The surface this binder covers on proteasome assembly chaperone 3, from Geotrichum candidum, is built mostly from beta strands, with a few loops alongside. The binder, a 71-residue miniprotein, lays three helices and a connecting loop across it. All the structures and binding outcomes here are computational estimates, and none has been measured in the lab.

The target sequence: MSAIKVLKYQVPGTSEIYCHLTVPDFGALPPTTKRRGTIVLHLTNLVQGDACPMGSVVYSVPTGKPKDPVVQTYIFNQEATIEFAARVAQVLTKRLELPVIVSASVYGDALGTTAEIAGILRFVQKSLEASE

The starting binder: SIQEAIAYLGEQLAEIIKEAYKEQTGEKSKLTLEEAEERGYRLLSDAPKRGLYFTADEIAEIWARVLARIN

At the start, the binder's helix 1 lies over the target's Y59, V61 and I101. Helix 2 follows the target strand from T73 to F76, and the loop after it meets the target's A51 and C52. Helix 3 crosses the target's K8, M54, V40 and T22. Each round makes one mutation in the binder and compares it with the best design so far.

What does L67Q do, near the end of helix 3? It is predicted to weaken binding. The leucine packs against the target's T22, V23, T38 and V40. Glutamine forms hydrogen bonds to T22 and the backbone of T38, but no longer packs against V23 or T38. Those bonds probably fail to repay the lost packing and the cost of pulling an amide out of water, and the leucine stays.

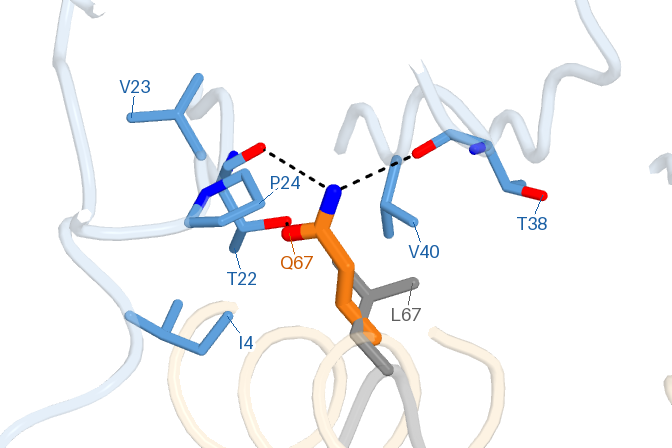
L67Q beside the target's T22, V23, T38 and V40, with the old side chain in gray, the new one in orange and target residues in blue. Dashes in these pictures mark polar contacts in a single prediction; the text counts only contacts that most of the models share.

How about P48E, in helix 2? This mutation is predicted to be helpful. The proline has no consistent contact with the target, whereas glutamate lies against the target's F76 and hydrogen bonds to its Q78. The binder's Y53 also picks up the target's C52 and P53. The added contacts may explain the gain, and removing a proline, which has no backbone NH to donate, could suit the helix too. P48E is carried forward.

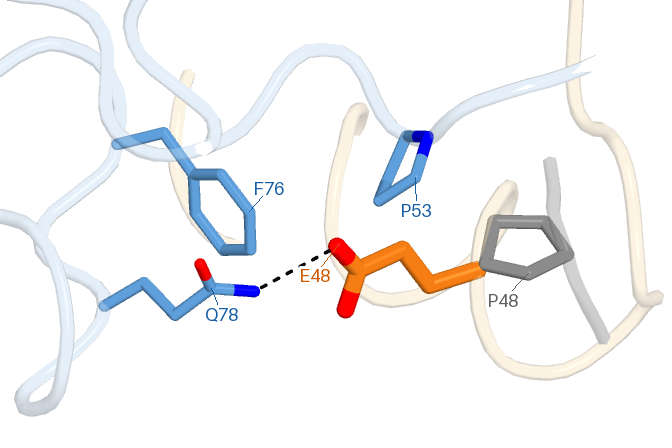
P48E with the target's P53, F76 and Q78.

What happens with I59L, in helix 3? The swap is predicted to be harmless, with no real gain. Leucine keeps the isoleucine's contacts with the target's H42 and M54 and adds C52. Meanwhile the binder's Y53 lets go of the target's C52 and P53, and its W63 loses a hydrogen bond to the target's S103. Either hydrophobic shape seems to fit, and the isoleucine remains.

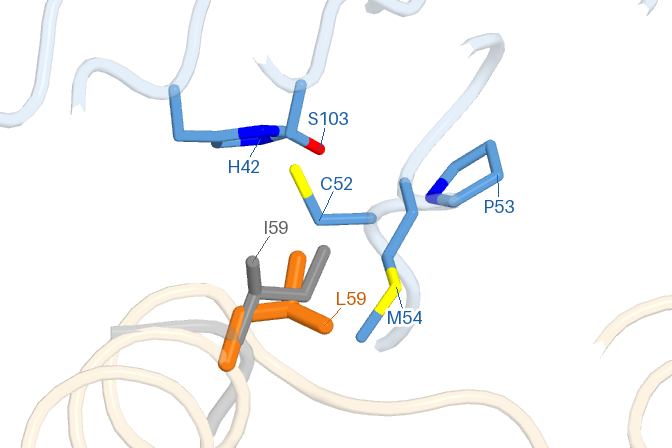
I59L among the target's H42, C52, P53 and M54.

And I17Q, in helix 1? It is predicted to weaken binding severely. The isoleucine rests on the target's Y59 and I101, an aromatic ring and an aliphatic side chain that make natural partners for it. With glutamine, the complex cannot be modelled with any confidence, so there are no new contacts to read. A reasonable inference is that the binder relies on this hydrophobic contact to seat itself. The mutation is dropped.

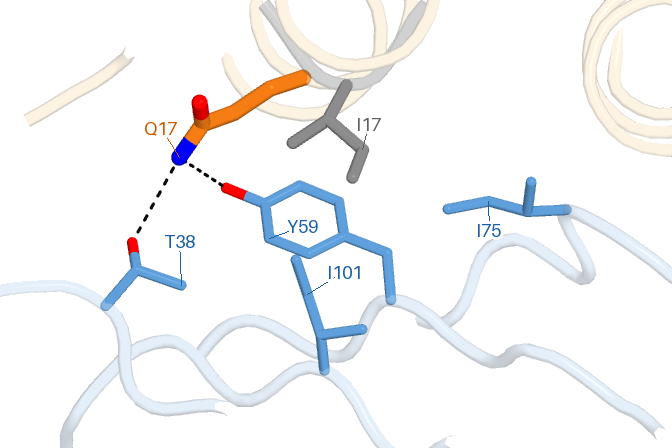
I17Q with the target's Y59, I75 and I101.

How does L67H fare in helix 3? Histidine is predicted to be harmful here. It hydrogen bonds to the target's T22 and still touches I4 and V40, but gives up the leucine's packing on V23 and T38. Farther off, the binder's E48 loses the target's F76 and Q78. Both polar replacements make hydrogen bonds and both fall short, which suggests that this patch prefers nonpolar packing. L67 stays.

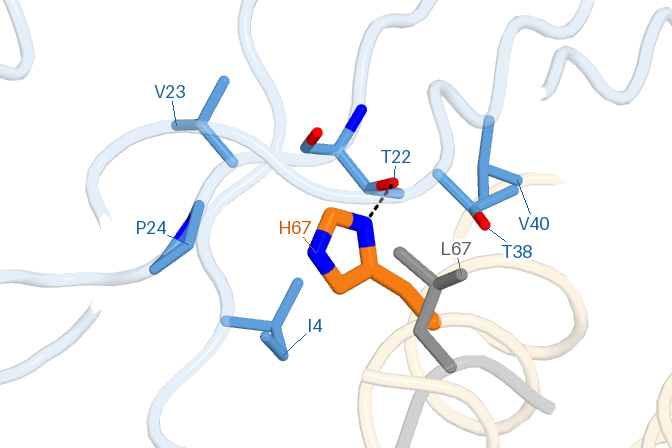
L67H with the target's I4, T22, V23, T38 and V40.

What comes of A64F, also in helix 3? Predicted binding is essentially unchanged. The alanine only grazes the target's I4 and T22, while phenylalanine packs against I4. Nearby, the binder's A60 trades the target's V6 for H20. There appears to be room for a large ring, but filling it earns nothing, so the alanine is kept.

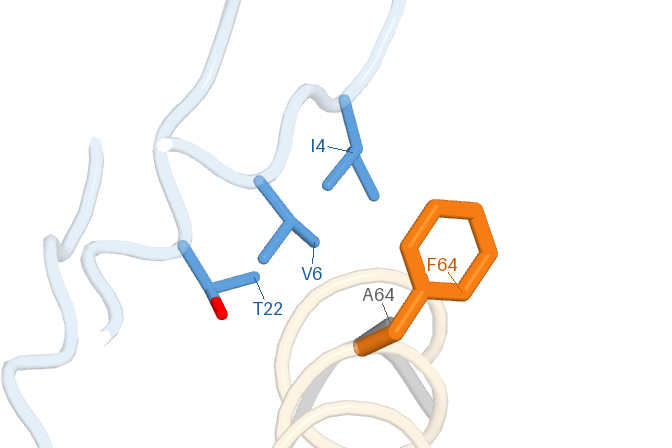
A64F near the target's I4, V6 and T22.

What about N71F, at the binder's C terminus? This is predicted to be harmless and no more. Asparagine touches the target's G37 and hydrogen bonds to the backbone of T38. Phenylalanine keeps G37 and exchanges the hydrogen bond for packing on the target's P24. At the end of a chain, the two kinds of contact may be worth about the same. The asparagine remains.

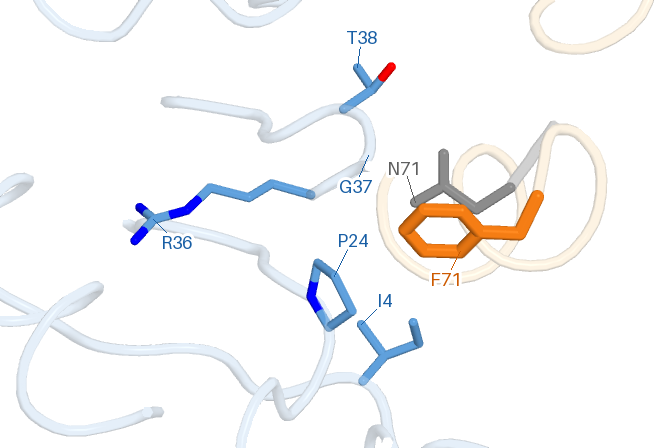
N71F with the target's P24, G37 and T38.

Where does E37V, in helix 2, leave the design? With weaker predicted binding. The glutamate lies along the target's T73 and Y74 and hydrogen bonds to the backbone of Y74. Valine is shorter, has no polar tip, and only brushes that strand. The position probably needs both reach and a hydrogen bond acceptor, though this mutation removes them together and cannot separate them. E37 stays.

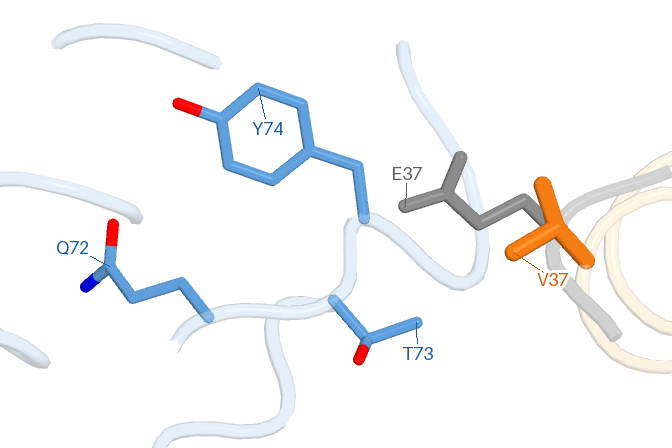
E37V beside the target's Q72, T73 and Y74.

What is the effect of Y53M, in the loop between helices 2 and 3? It is predicted to be neutral. Tyrosine covers the target's A51, C52 and P53, and methionine holds on to A51 and C52. Neither the ring nor the contact with P53 seems essential when a flexible, nonpolar side chain can stand in. With nothing gained, the tyrosine is retained.

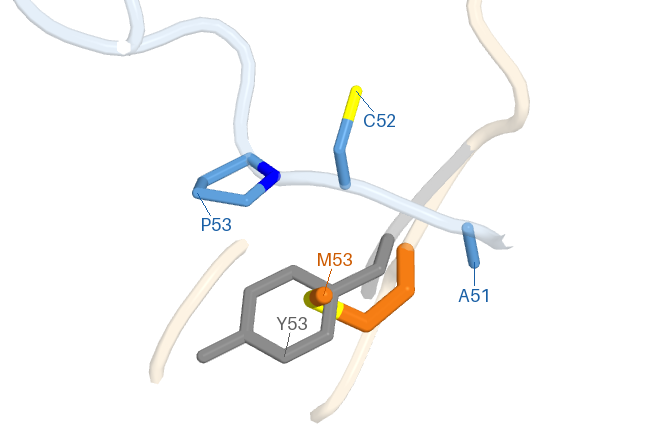
Y53M against the target's A51, C52 and P53.

How does the design take L13N, in helix 1? The mutation is predicted to be very harmful. Leucine packs against the target's M54, while asparagine instead touches and hydrogen bonds to the target's Y59, and the whole binder shifts. The binder's A20 and Y21 both come off Y59, and its I17 and K18 meet the target's I75. The leucine likely helps hold helix 1 in position, and it is kept.

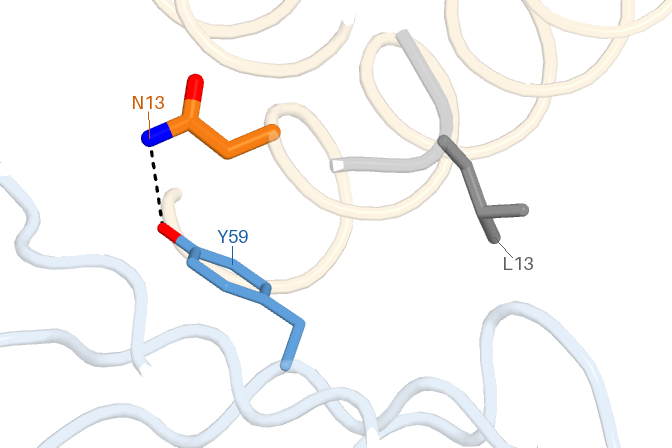
L13N and the target's Y59, with the old binder laid onto the new pose.

What follows from A20F, farther along helix 1? A large drop in predicted binding. Alanine sits against the target's Y59, and phenylalanine touches both Y59 and T73. Its neighbors pay for this: the binder's Y21 loses Y59, and its Q24 loses both its packing on the target's V71 and its hydrogen bond to T73. The ring probably props the helix away from the surface, so the alanine stays.

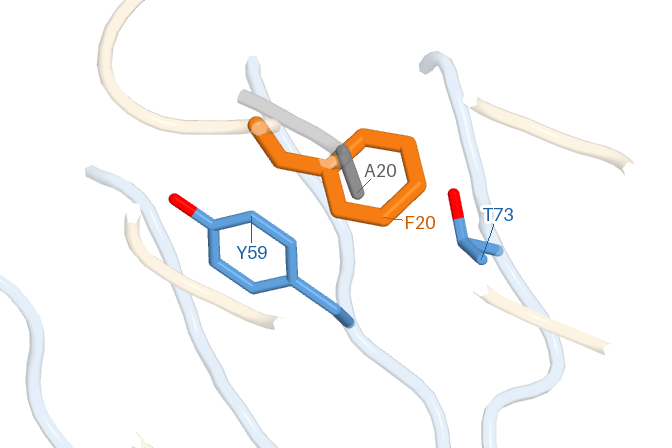
A20F with the target's Y59 and T73.

What does F54Y do in the binder's loop? It is predicted to weaken binding. Both residues make the same backbone-to-backbone hydrogen bond with the target's C52, so the contacts don't explain the result. The added hydroxyl might sit poorly within the binder itself, but that is a guess. The phenylalanine is retained.

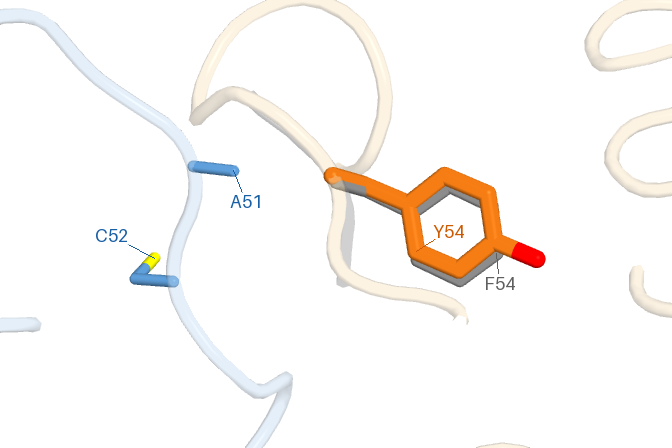
F54Y next to the target's A51 and C52.

And I70N, at the end of helix 3? Predicted binding hardly moves. Isoleucine packs against the target's T38, and asparagine makes no lasting contact with the target at all. This hydrophobic contact thus appears dispensable, perhaps because it lies at the rim of the interface. The mutation brings no advantage either and is not adopted.

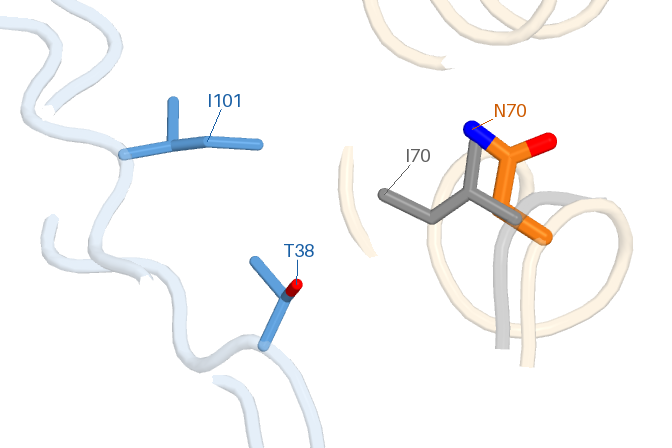
I70N near the target's T38 and I101.

How does Y21F turn out, in helix 1? It is predicted to be harmless. Phenylalanine packs against the target's Y59 and V61 just as tyrosine does, which suggests that the ring makes the contact and the hydroxyl adds little. The best design so far keeps its tyrosine.

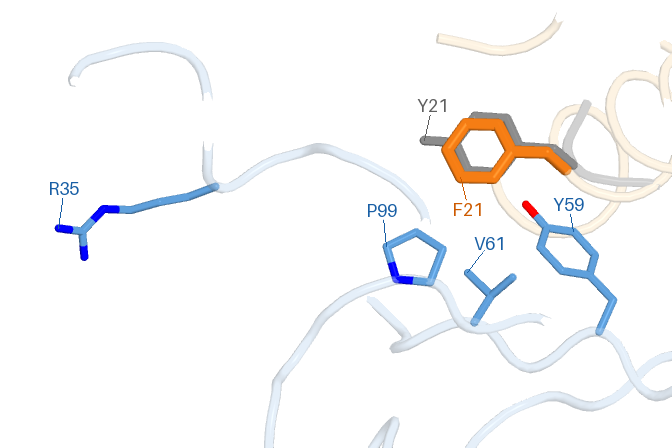
Y21F with the target's R35, Y59 and V61.

What happens with Q24L, one helical turn along? Leucine is predicted to strengthen binding. The glutamine touches the target's V61 and V71 and hydrogen bonds to T73. Leucine gives up that bond, keeps both valines and adds the target's Y59. The binder's E37 now hydrogen bonds to T73, and its I16 and L33 gain contacts with the target's I75 and T73, respectively. A nonpolar side chain plausibly suits this cluster of two valines and a ring better than an amide does. Q24L joins P48E in the best design so far.

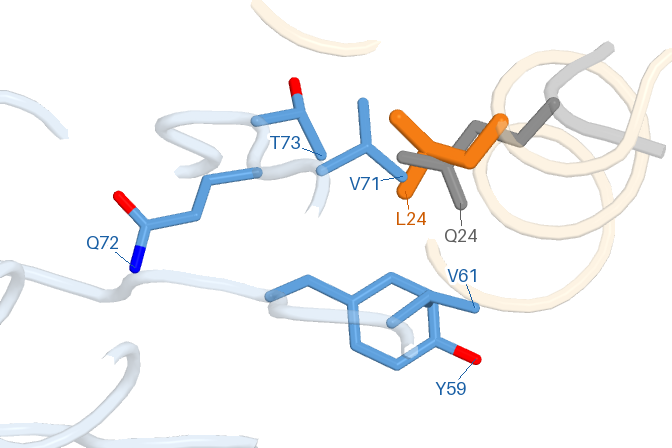
Q24L among the target's Y59, V61, V71 and T73.

What does L24G do at the same position? It is predicted to be harmful. Where leucine packs against the target's Y59, V61 and V71, glycine only skims V71, and the binder's E37 loses its hydrogen bond to the target's T73. Along with the previous round, this suggests that the site rewards nonpolar bulk, although glycine may also loosen the helix. L24 stays.

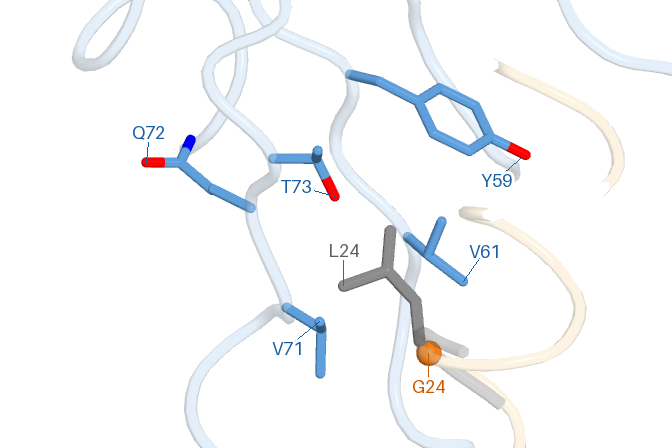
L24G with the target's Y59, V61 and V71.

How about Y21H, in helix 1? This one is predicted to leave binding about where it is. Histidine packs against the target's Y59 and hydrogen bonds to it, but lacks the tyrosine's contact with V61, and the binder's A20 slips off Y59. Tyrosine, phenylalanine and histidine perform alike here, so a ring against Y59 may be enough. The tyrosine remains.

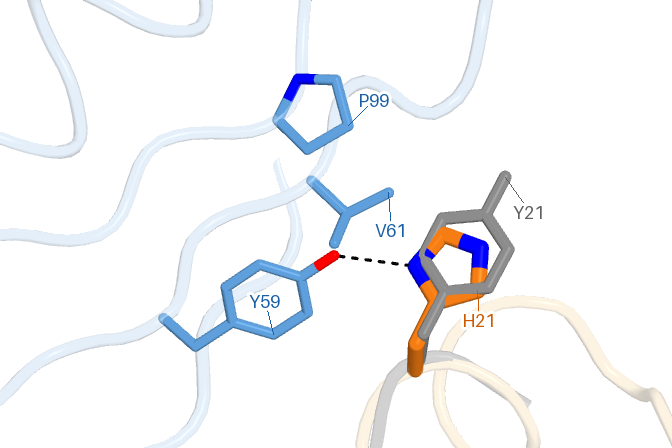
Y21H beside the target's Y59, V61 and P99.

What comes of D57T, early in helix 3? The change is predicted to weaken binding. Aspartate forms a salt bridge with the target's K8 and a hydrogen bond with its H20. Threonine, being uncharged, makes only glancing contact with K8 and loses the bond to H20. A negative charge is probably what this corner of the target calls for, and the aspartate is kept.

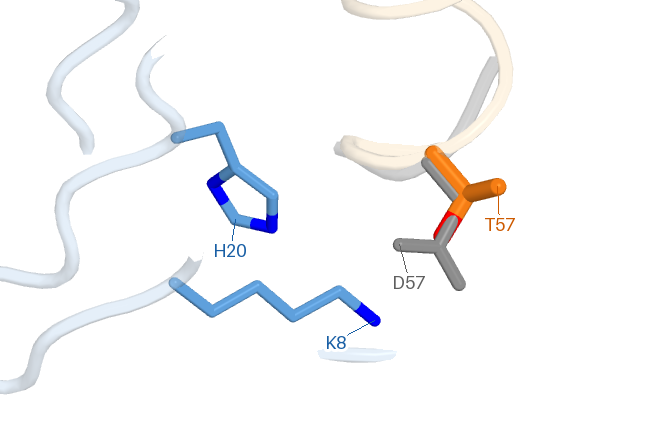
D57T with the target's K8 and H20.

And G40L, in helix 2? Predicted binding gets weaker. Glycine lies just within reach of the target's I75 and F76, and leucine packs against F76. Around it, however, the binder's I16 loses the target's I75, its A20 loses Y59, and its E37 loses the hydrogen bond to T73, while other contacts form in their place. The extra bulk seems to disturb the seating of helices 1 and 2, so the glycine stays.

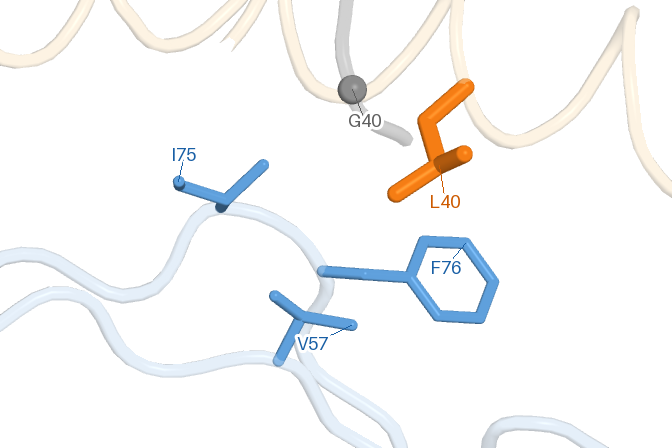
G40L near the target's V57, I75 and F76.

The best design overall carries P48E and Q24L. It is predicted to bind far better than the starting binder, and its interface is modelled with confidence.

Its sequence: SIQEAIAYLGEQLAEIIKEAYKELTGEKSKLTLEEAEERGYRLLSDAEKRGLYFTADEIAEIWARVLARIN

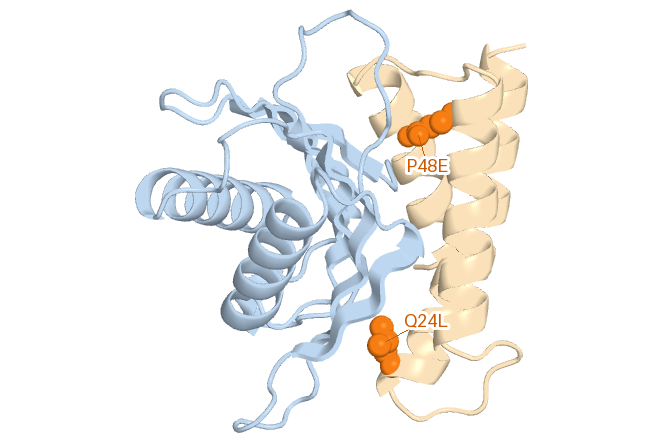
The final complex, with the target in pale blue, the binder in pale orange and the side chains that differ from the start as orange spheres.

So what does this target want from a binder? The predictions favor nonpolar side chains at the binder's L13, I17, L24 and L67. L13 meets the target's M54, I17 and L24 cover the patch around its Y59, and L67 sits over its T22, V23, T38 and V40. Polar residues do worse at all of these positions, even when they make hydrogen bonds, with the largest predicted losses at 13 and 17. The binder's W63 also packs broadly on the target's V40, M54, V57 and I101, though no round tests it.

The predictions favor acidic residues where the target offers them partners: the binder's E37 at the target's T73 and the backbone of Y74, E48 at Q78 beside F76, and D57 at K8 and H20. They also favor keeping the binder's A20 and G40 small, since bulk there adds a local contact while unsettling the neighbors, and they prefer phenylalanine to tyrosine at its position 54. Binder position 21 accepts each ring tried, and positions 53, 59, 64, 70 and 71 tolerate their substitutions without gaining from them. The changes to avoid, by these predictions, are putting polar groups on the hydrophobic patches, removing the acids and crowding the places where the helices lie close to the target.